Designing a minibinder for a Mesorhizobium DUF6471 protein

The starting design is a 93-residue minibinder that lays its strands, loops and second helix against a mostly helical site on the target, a DUF6471 domain-containing protein from Mesorhizobium sp.

Target: MKAKDWNAEAKRVLKATLKRRGVTYAQLCDLLIQMGVSETEANLKNKISRGGFSFAFCLQCMAAIGDDSIYLGRDYMIEVDLQF

Starting design: SNRDRIIEFLEEKYGSDEEILVFRDGGTTQVLIKQIDKNGELKYYYSAEDEEDEDDPENGKVLEDSEKDYYSILKDLEDDENRKPIPFEDIDN

The predicted pose of the binder on its target:
Amino acid sequence: MKAKDWNAEAKRVLKATLKRRGVTYAQLCDLLIQMGVSETEANLKNKISRGGFSFAFCLQCMAAIGDDSIYLGRDYMIEVDLQF
Amino acid sequence: SNRDRIIEFLEEKYGSDEEILVFRDGGTTQVLIKQIDKNGELKYYYSAEDEEDEDDPENGKVLEDSEKDYYSILKDLEDDENRKPIPFEDIDN
Repeated sequence: MKAKDWNAEAKRVLKATLKRRGVTYAQLCDLLIQMGVSETEANLKNKISRGGFSFAFCLQCMAAIGDDSIYLGRDYMIEVDLQF
Repeated sequence: SNRDRIIEFLEEKYGSDEEILVFRDGGTTQVLIKQIDKNGELKYYYSAEDEEDEDDPENGKVLEDSEKDYYSILKDLEDDENRKPIPFEDIDN
């Protein structure tokens, strides 16, 4: 079984949350700045598009949009456990 | 198309000497642009397009960037083992 691309999964999870909340990258950027997080829209989009962002960054985004949960894809979790 | 979006954006700037760098990982395409504007000043732009987000109006939107963020993003993309540079003429392939 090929190694899972966890950066792509992290990207999808965060993007899905933003879409569910109806938050654009511009809005997220403004919210982060209001929280005192230094950010630009281009850098924000790069971090999310690459998916290699820190968990701290993910927490900042969730706090900015008022979300207290992270949705993980069920089928993706099943693939990780297939060796048992 | 992503090519058309970028070309139309740059034409509206009336600039010259553009350098366009394209990086791709699977269905995600990231573009860095450096251009001399009509006033002789360097301008920096960034976009990211994901084939999974076809219906998202933010997909592929070209954003103006600072010199600092441009080179920080460039370093991130060059250091990323999964990001492959491709020629701009292949961006919609």

Binder residues Y46, A48 and I73 cover target A42, K45 and N46. Around them, binder aspartates form salt bridges with target K11, K15, K19 and R50. Every structure and binding outcome here is computed, not measured. Each candidate makes replacements in the working design, the best binder so far.

Candidate 1. Binder loop residue D56 only grazes target K19. Could D56E cost the binder some of its grip? Result: Yes, the predicted grip loosens greatly. The candidate cannot be placed reliably on the target, which so faint an original contact does not explain.

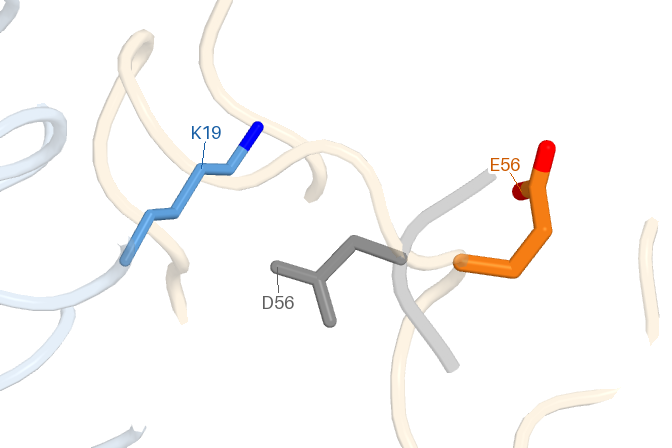
D56E laid onto the earlier pose near target K19, with the old side chain gray, the new one orange and the target blue. These views use one predicted model apiece and draw its polar contacts as dashes; some don't hold up in repeat predictions, and the text doesn't count them.

Candidate 2. On the binder's third strand, Y46 rests against target A42, K45 and N46, while loop residue D80 forms a salt bridge with target R50. Would Y46V with D80E bind less well than the working design? Result: Yes, far less well in the prediction. No dependable pose emerges. Valine may be too small to stand in for the ring, but the longer acid could also be responsible.

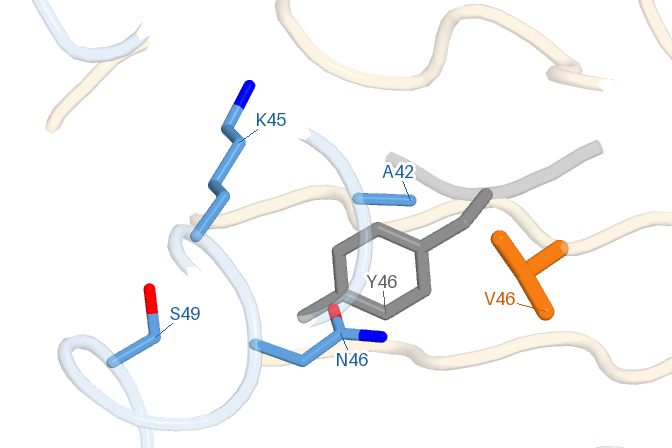
Y46V with target A42, K45, N46 and S49.

Candidate 3. P57 sits in a binder loop without lasting target contact. Does the P57Y candidate bind less or more avidly? Result: Much less avidly, as modelled. Its placement becomes uncertain. Proline restricts the backbone, so it may help shape this loop.

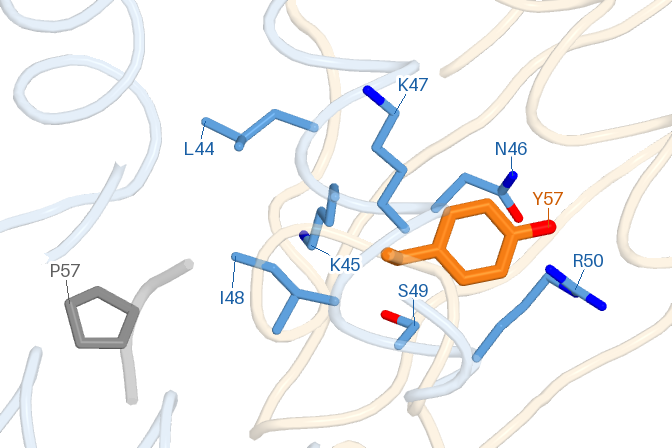
P57Y laid onto the earlier pose, with target residues L44 through R50.

Candidate 4. A48, on the binder's third strand, touches target K45. Is binding up, down or flat after A48L? Result: Predicted binding is up, and this becomes the working design. Leucine reaches target S49 as well as K45, plausibly filling space beside the lysine's hydrocarbon stem. Binder D76 also gains a salt bridge to target R50, although hydrogen bonding to target K11 and a salt bridge to target R12 are lost.

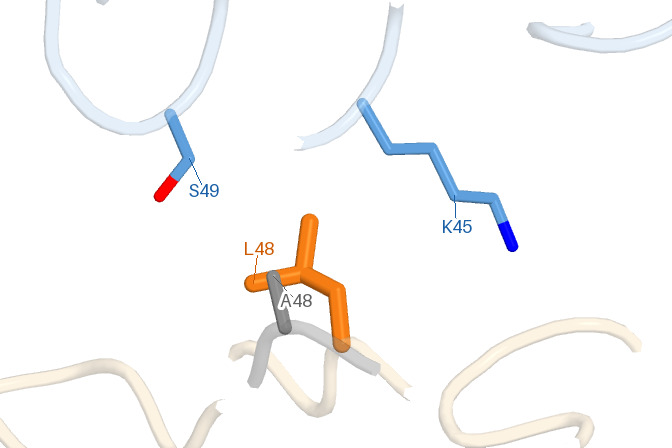
A48L with target K45 and S49.

Candidate 5. Binder loop residue K61 brushes target K45. Could reversing its charge with K61E weaken the grip? Result: Yes, the computed grip loosens sharply. No reliable pose is found, so the contacts offer no explanation.

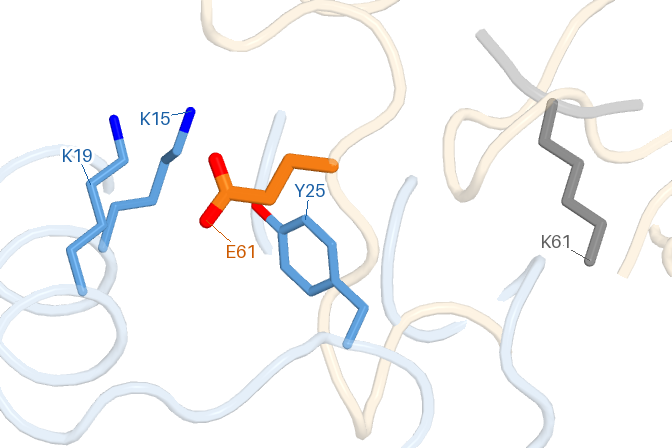
K61E laid onto the earlier pose, with target K15, K19 and Y25.

Candidate 6. Binder L48 lies against target K45 and S49, and D69, on the second helix, hydrogen-bonds to target T40. Would L48I with D69E bind less well? Result: Yes, it is predicted to bind less well. Isoleucine keeps K45 but loses S49, and glutamate touches T40 without the hydrogen bond. Either the altered branching or the extra length could spoil the fit.

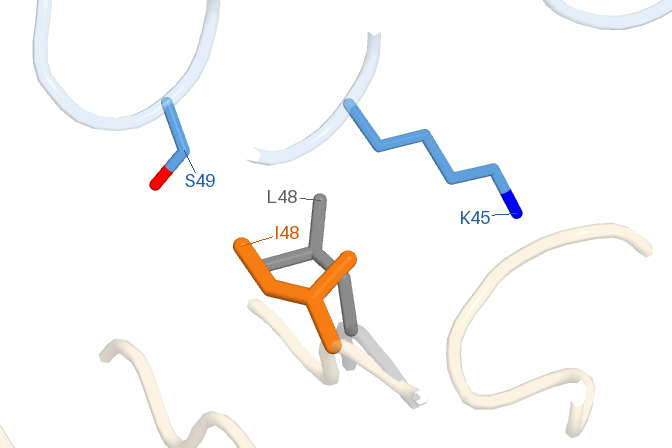
L48I with target K45 and S49.

Candidate 7. Binder Y46 now touches target A42 and N46, while loop residue R83 leans on target R50 and hydrogen-bonds to the backbone of S49. Do Y46F and R83W together make binding less or more avid? Result: More avid in the model, and both are carried forward. F46 meets target A42 and K45, W83 covers S49 and R50, and binder T28 and Q30 gain hydrogen bonds to target K11 and S49, respectively. An aromatic face may suit R50 better than another positive charge does, but neither replacement can be credited alone.

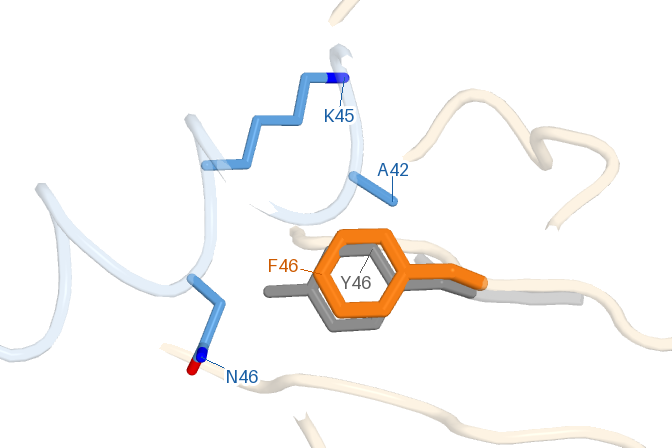
Y46F with target A42, K45 and N46.

Candidate 8. Binder L48 contacts target K45, and D69 still hydrogen-bonds to target T40. Up, down or flat: where does binding go after L48D with D69N? Result: Down, by prediction. D48 stays against K45 and adds a hydrogen bond to target S49, and N69 keeps the bond to T40. However, binder F46 and L63 lose their contact with K45, suggesting that a new polar bond does not repay lost nonpolar packing. The two replacements' effects cannot be separated.

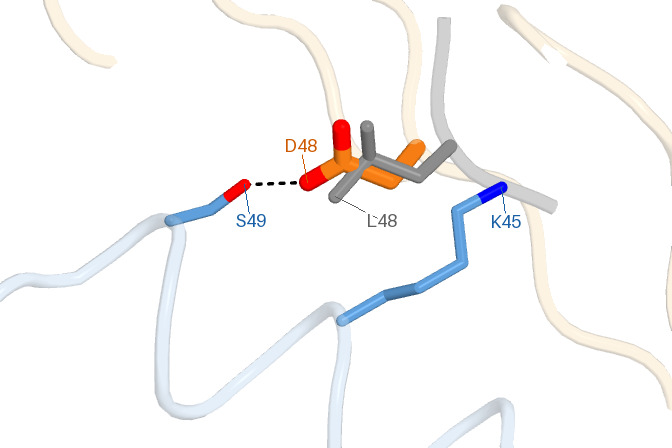
L48D with target K45 and S49.

Candidate 9. On the binder's second helix, D76 hydrogen-bonds to target N46 and forms a salt bridge with R50, while binder W83 covers target S49 and R50. Could D76Q with W83K cost some grip? Result: Yes, the modelled grip is far looser. Q76 keeps the N46 bond and makes a backbone hydrogen bond with R50, but the salt bridge is gone and K83 finds no stable contact. The pose shifts, and binder T28 and Q30 lose hydrogen bonds. Removing both an acid and a ring from around R50 probably unsettles the interface.

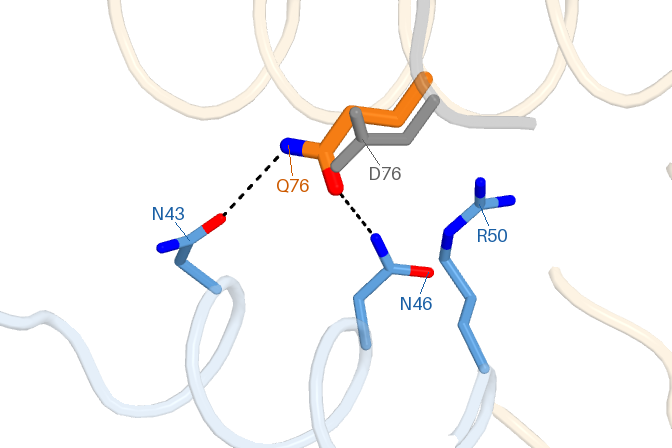
D76Q with target N43, N46 and R50.

Candidate 10. In the current working design, K61 has no persistent target contact. Would K61E bind less well in this setting? Result: No, it is expected to bind about as well, and is not kept. E61 sits near the like charge of target E41, while binder E58 gains contacts with target T24 and Y25, perhaps compensating. The contrast with candidate 5 suggests that the design carrying F46 and W83 tolerates this replacement better.

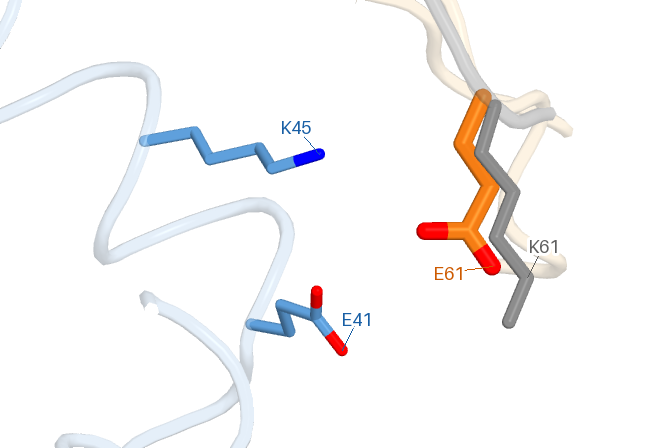
K61E with target E41 and K45.

Candidate 11. Binder loop residue D65 just skims target A42. Does D65I bind less or more avidly than the working design? Result: More avidly, as computed, so I65 is kept. Isoleucine also only skims A42, and the one added contact is binder D69 settling against target T40. A nonpolar side chain may be more comfortable beside alanine, but the contacts do little to explain the gain.

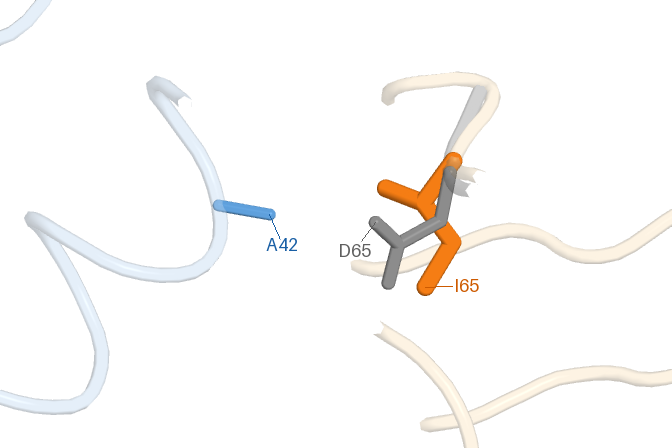
D65I with target A42.

Candidate 12. Binder L48 rests on target K45. Is binding up, down or flat when L48A restores the original residue? Result: Predicted binding is down. Alanine still touches K45, but binder W83 loses target S49 and other contacts rearrange. Together with candidate 4, this suggests that leucine's bulk helps seat the binder.

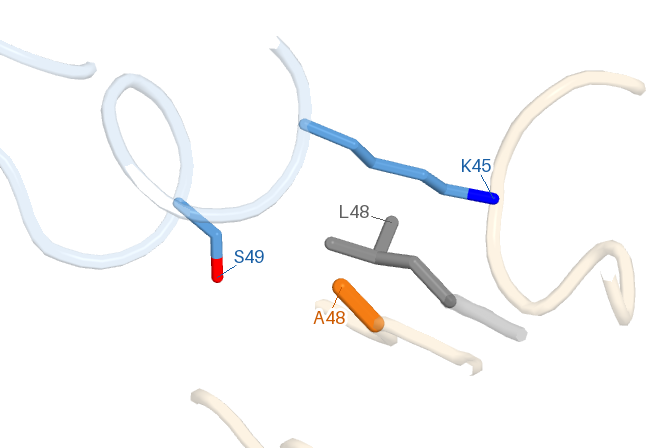
L48A with target K45 and S49.

Candidate 13. Binder loop residue E52 makes only glancing contact with target K19. Could E52Q loosen the grip? Result: No, the predicted grip stays about as before, and E52 remains. Q52 makes a backbone hydrogen bond with K19. The charge here seems dispensable, perhaps because binder D53 already pairs with that lysine.

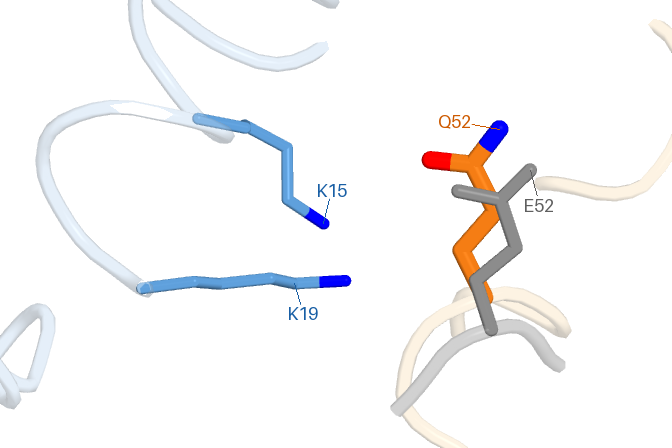
E52Q with target K15 and K19.

Candidate 14. Binder K61 lightly touches target K45, and D76 engages target N46 and R50. Would K61R with D76R bind less well? Result: Yes, less well in the model. R61 forms a salt bridge with target E41 but lies near K45. R76 hydrogen-bonds to target N43 and N46 but puts a positive charge against R50, where a salt bridge had been. Repulsion at either position may outweigh the new bonds.

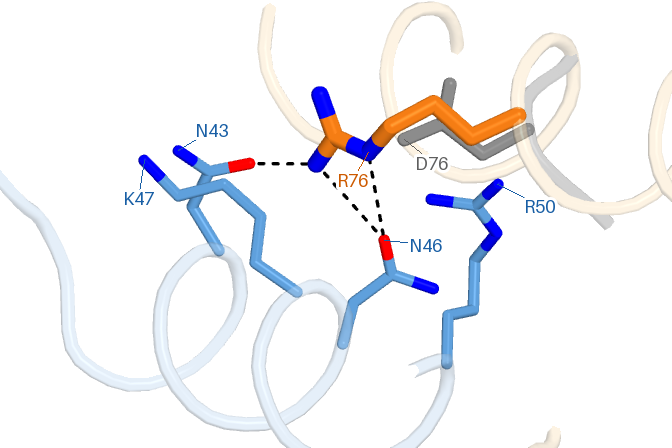
D76R with target N43, N46, K47 and R50.

Candidate 15. D50, on the binder's third strand, forms salt bridges with target K11 and K15. Is binding less or more avid with D50E? Result: About equally avid, by prediction, so D50 stays. Glutamate preserves both bridges, lies along K15 and adds a hydrogen bond to target Y25. Either length of acid appears to serve these lysines.

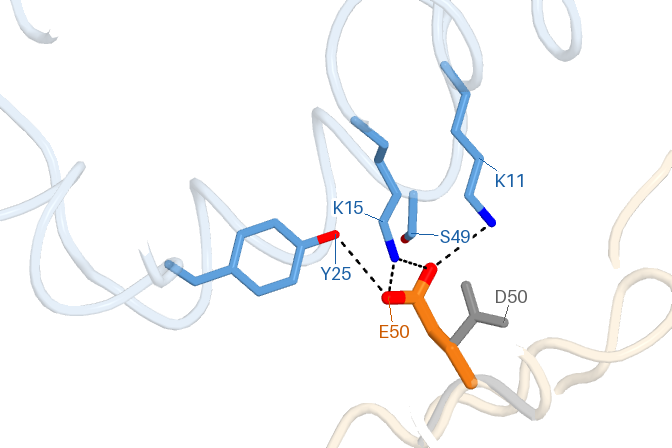
D50E with target K11, K15, Y25 and S49.

Candidate 16. Binder K61 scarcely reaches target K45. Up, down or flat: what does K61N do to binding? Result: Computed binding is flat, and the working design stands. Asparagine makes no lasting target contact, so the lysine's light touch probably contributes little in this design.

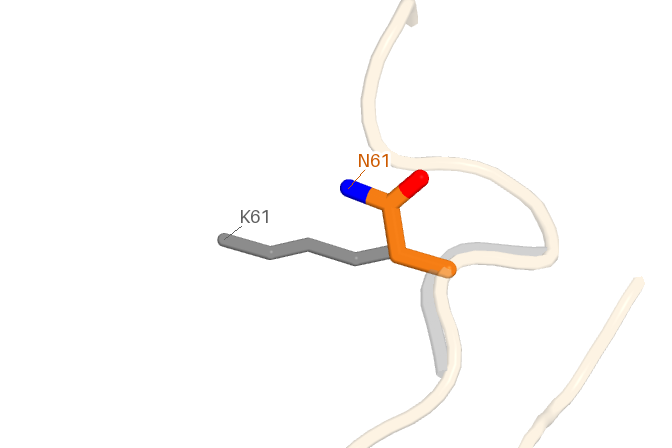
K61N, with no target residue close enough to draw.

Candidate 17. Binder S16 and E54 lie in loops, neither in regular contact with the target. Could S16N with E54D cost any grip? Result: No, the modelled grip is essentially unchanged, and neither is adopted. The new side chains also stay off the target, which likely explains why these mild replacements matter little.

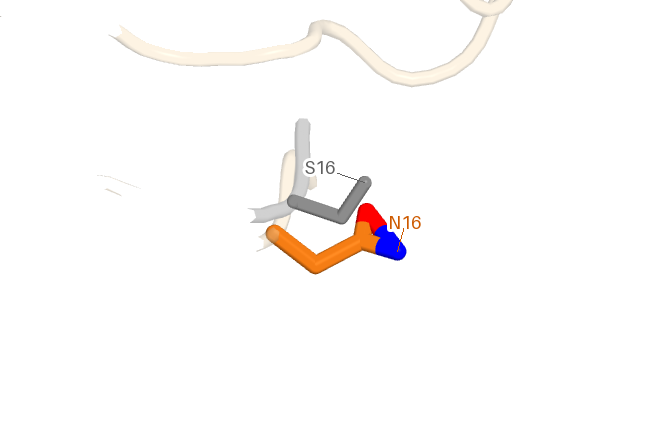
S16N, with no target residue near enough to show.

Candidate 18. Binder L48 sits against target K45. Would L48Y bind less well than the working design? Result: Yes, weaker binding is predicted. Tyrosine reaches target Y25, K45 and S49, but binder F46 loses target A42, W83 loses S49, and binder D25 approaches the like charge of target D5. The larger ring seems to win its contacts at the expense of others.

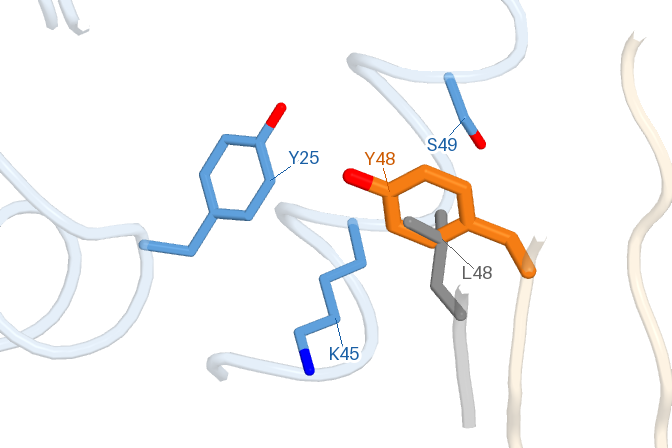
L48Y with target Y25, K45 and S49.

The best design overall is candidate 11, carrying Y46F, A48L, D65I and R83W. Its interface is modelled with confidence, and it is predicted to bind far better than the starting design.

Final design: SNRDRIIEFLEEKYGSDEEILVFRDGGTTQVLIKQIDKNGELKYYFSLEDEEDEDDPENGKVLEISEKDYYSILKDLEDDENWKPIPFEDIDN

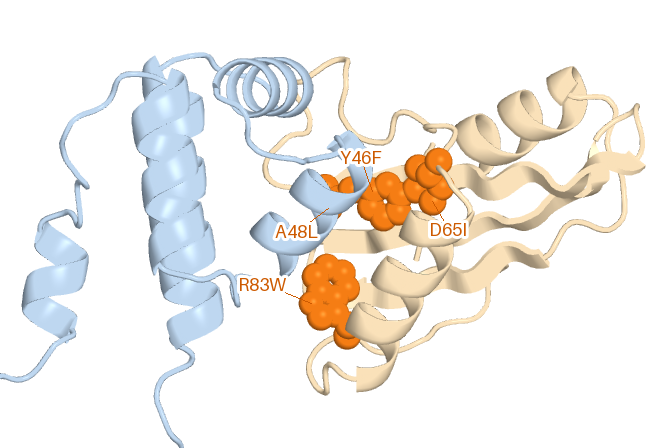
The whole final complex, with the target pale blue, the binder pale orange and side chains that differ from the start as orange spheres.

For this target, the predictions favor a nonpolar centre, with binder F46, L48 and I73 covering target A42, K45 and N46. Leucine fares best among the residues tried at 48, and isoleucine is preferred to aspartate at 65. Around target R50, they favor acids at binder 76 and 80 and tryptophan at 83, though W83's benefit is seen only together with F46. Elsewhere, either acid at binder 50, along with D53, serves target K11, K15 and K19, while binder T28, Q30 and D69 supply hydrogen bonds.

The predictions disfavor alanine or tyrosine at binder 48 and, in paired replacements, a small residue at 46 or loss of the acid at 76. They also suggest caution at loop positions 56, 57 and 61, where a replacement can be costly even with little or no target contact.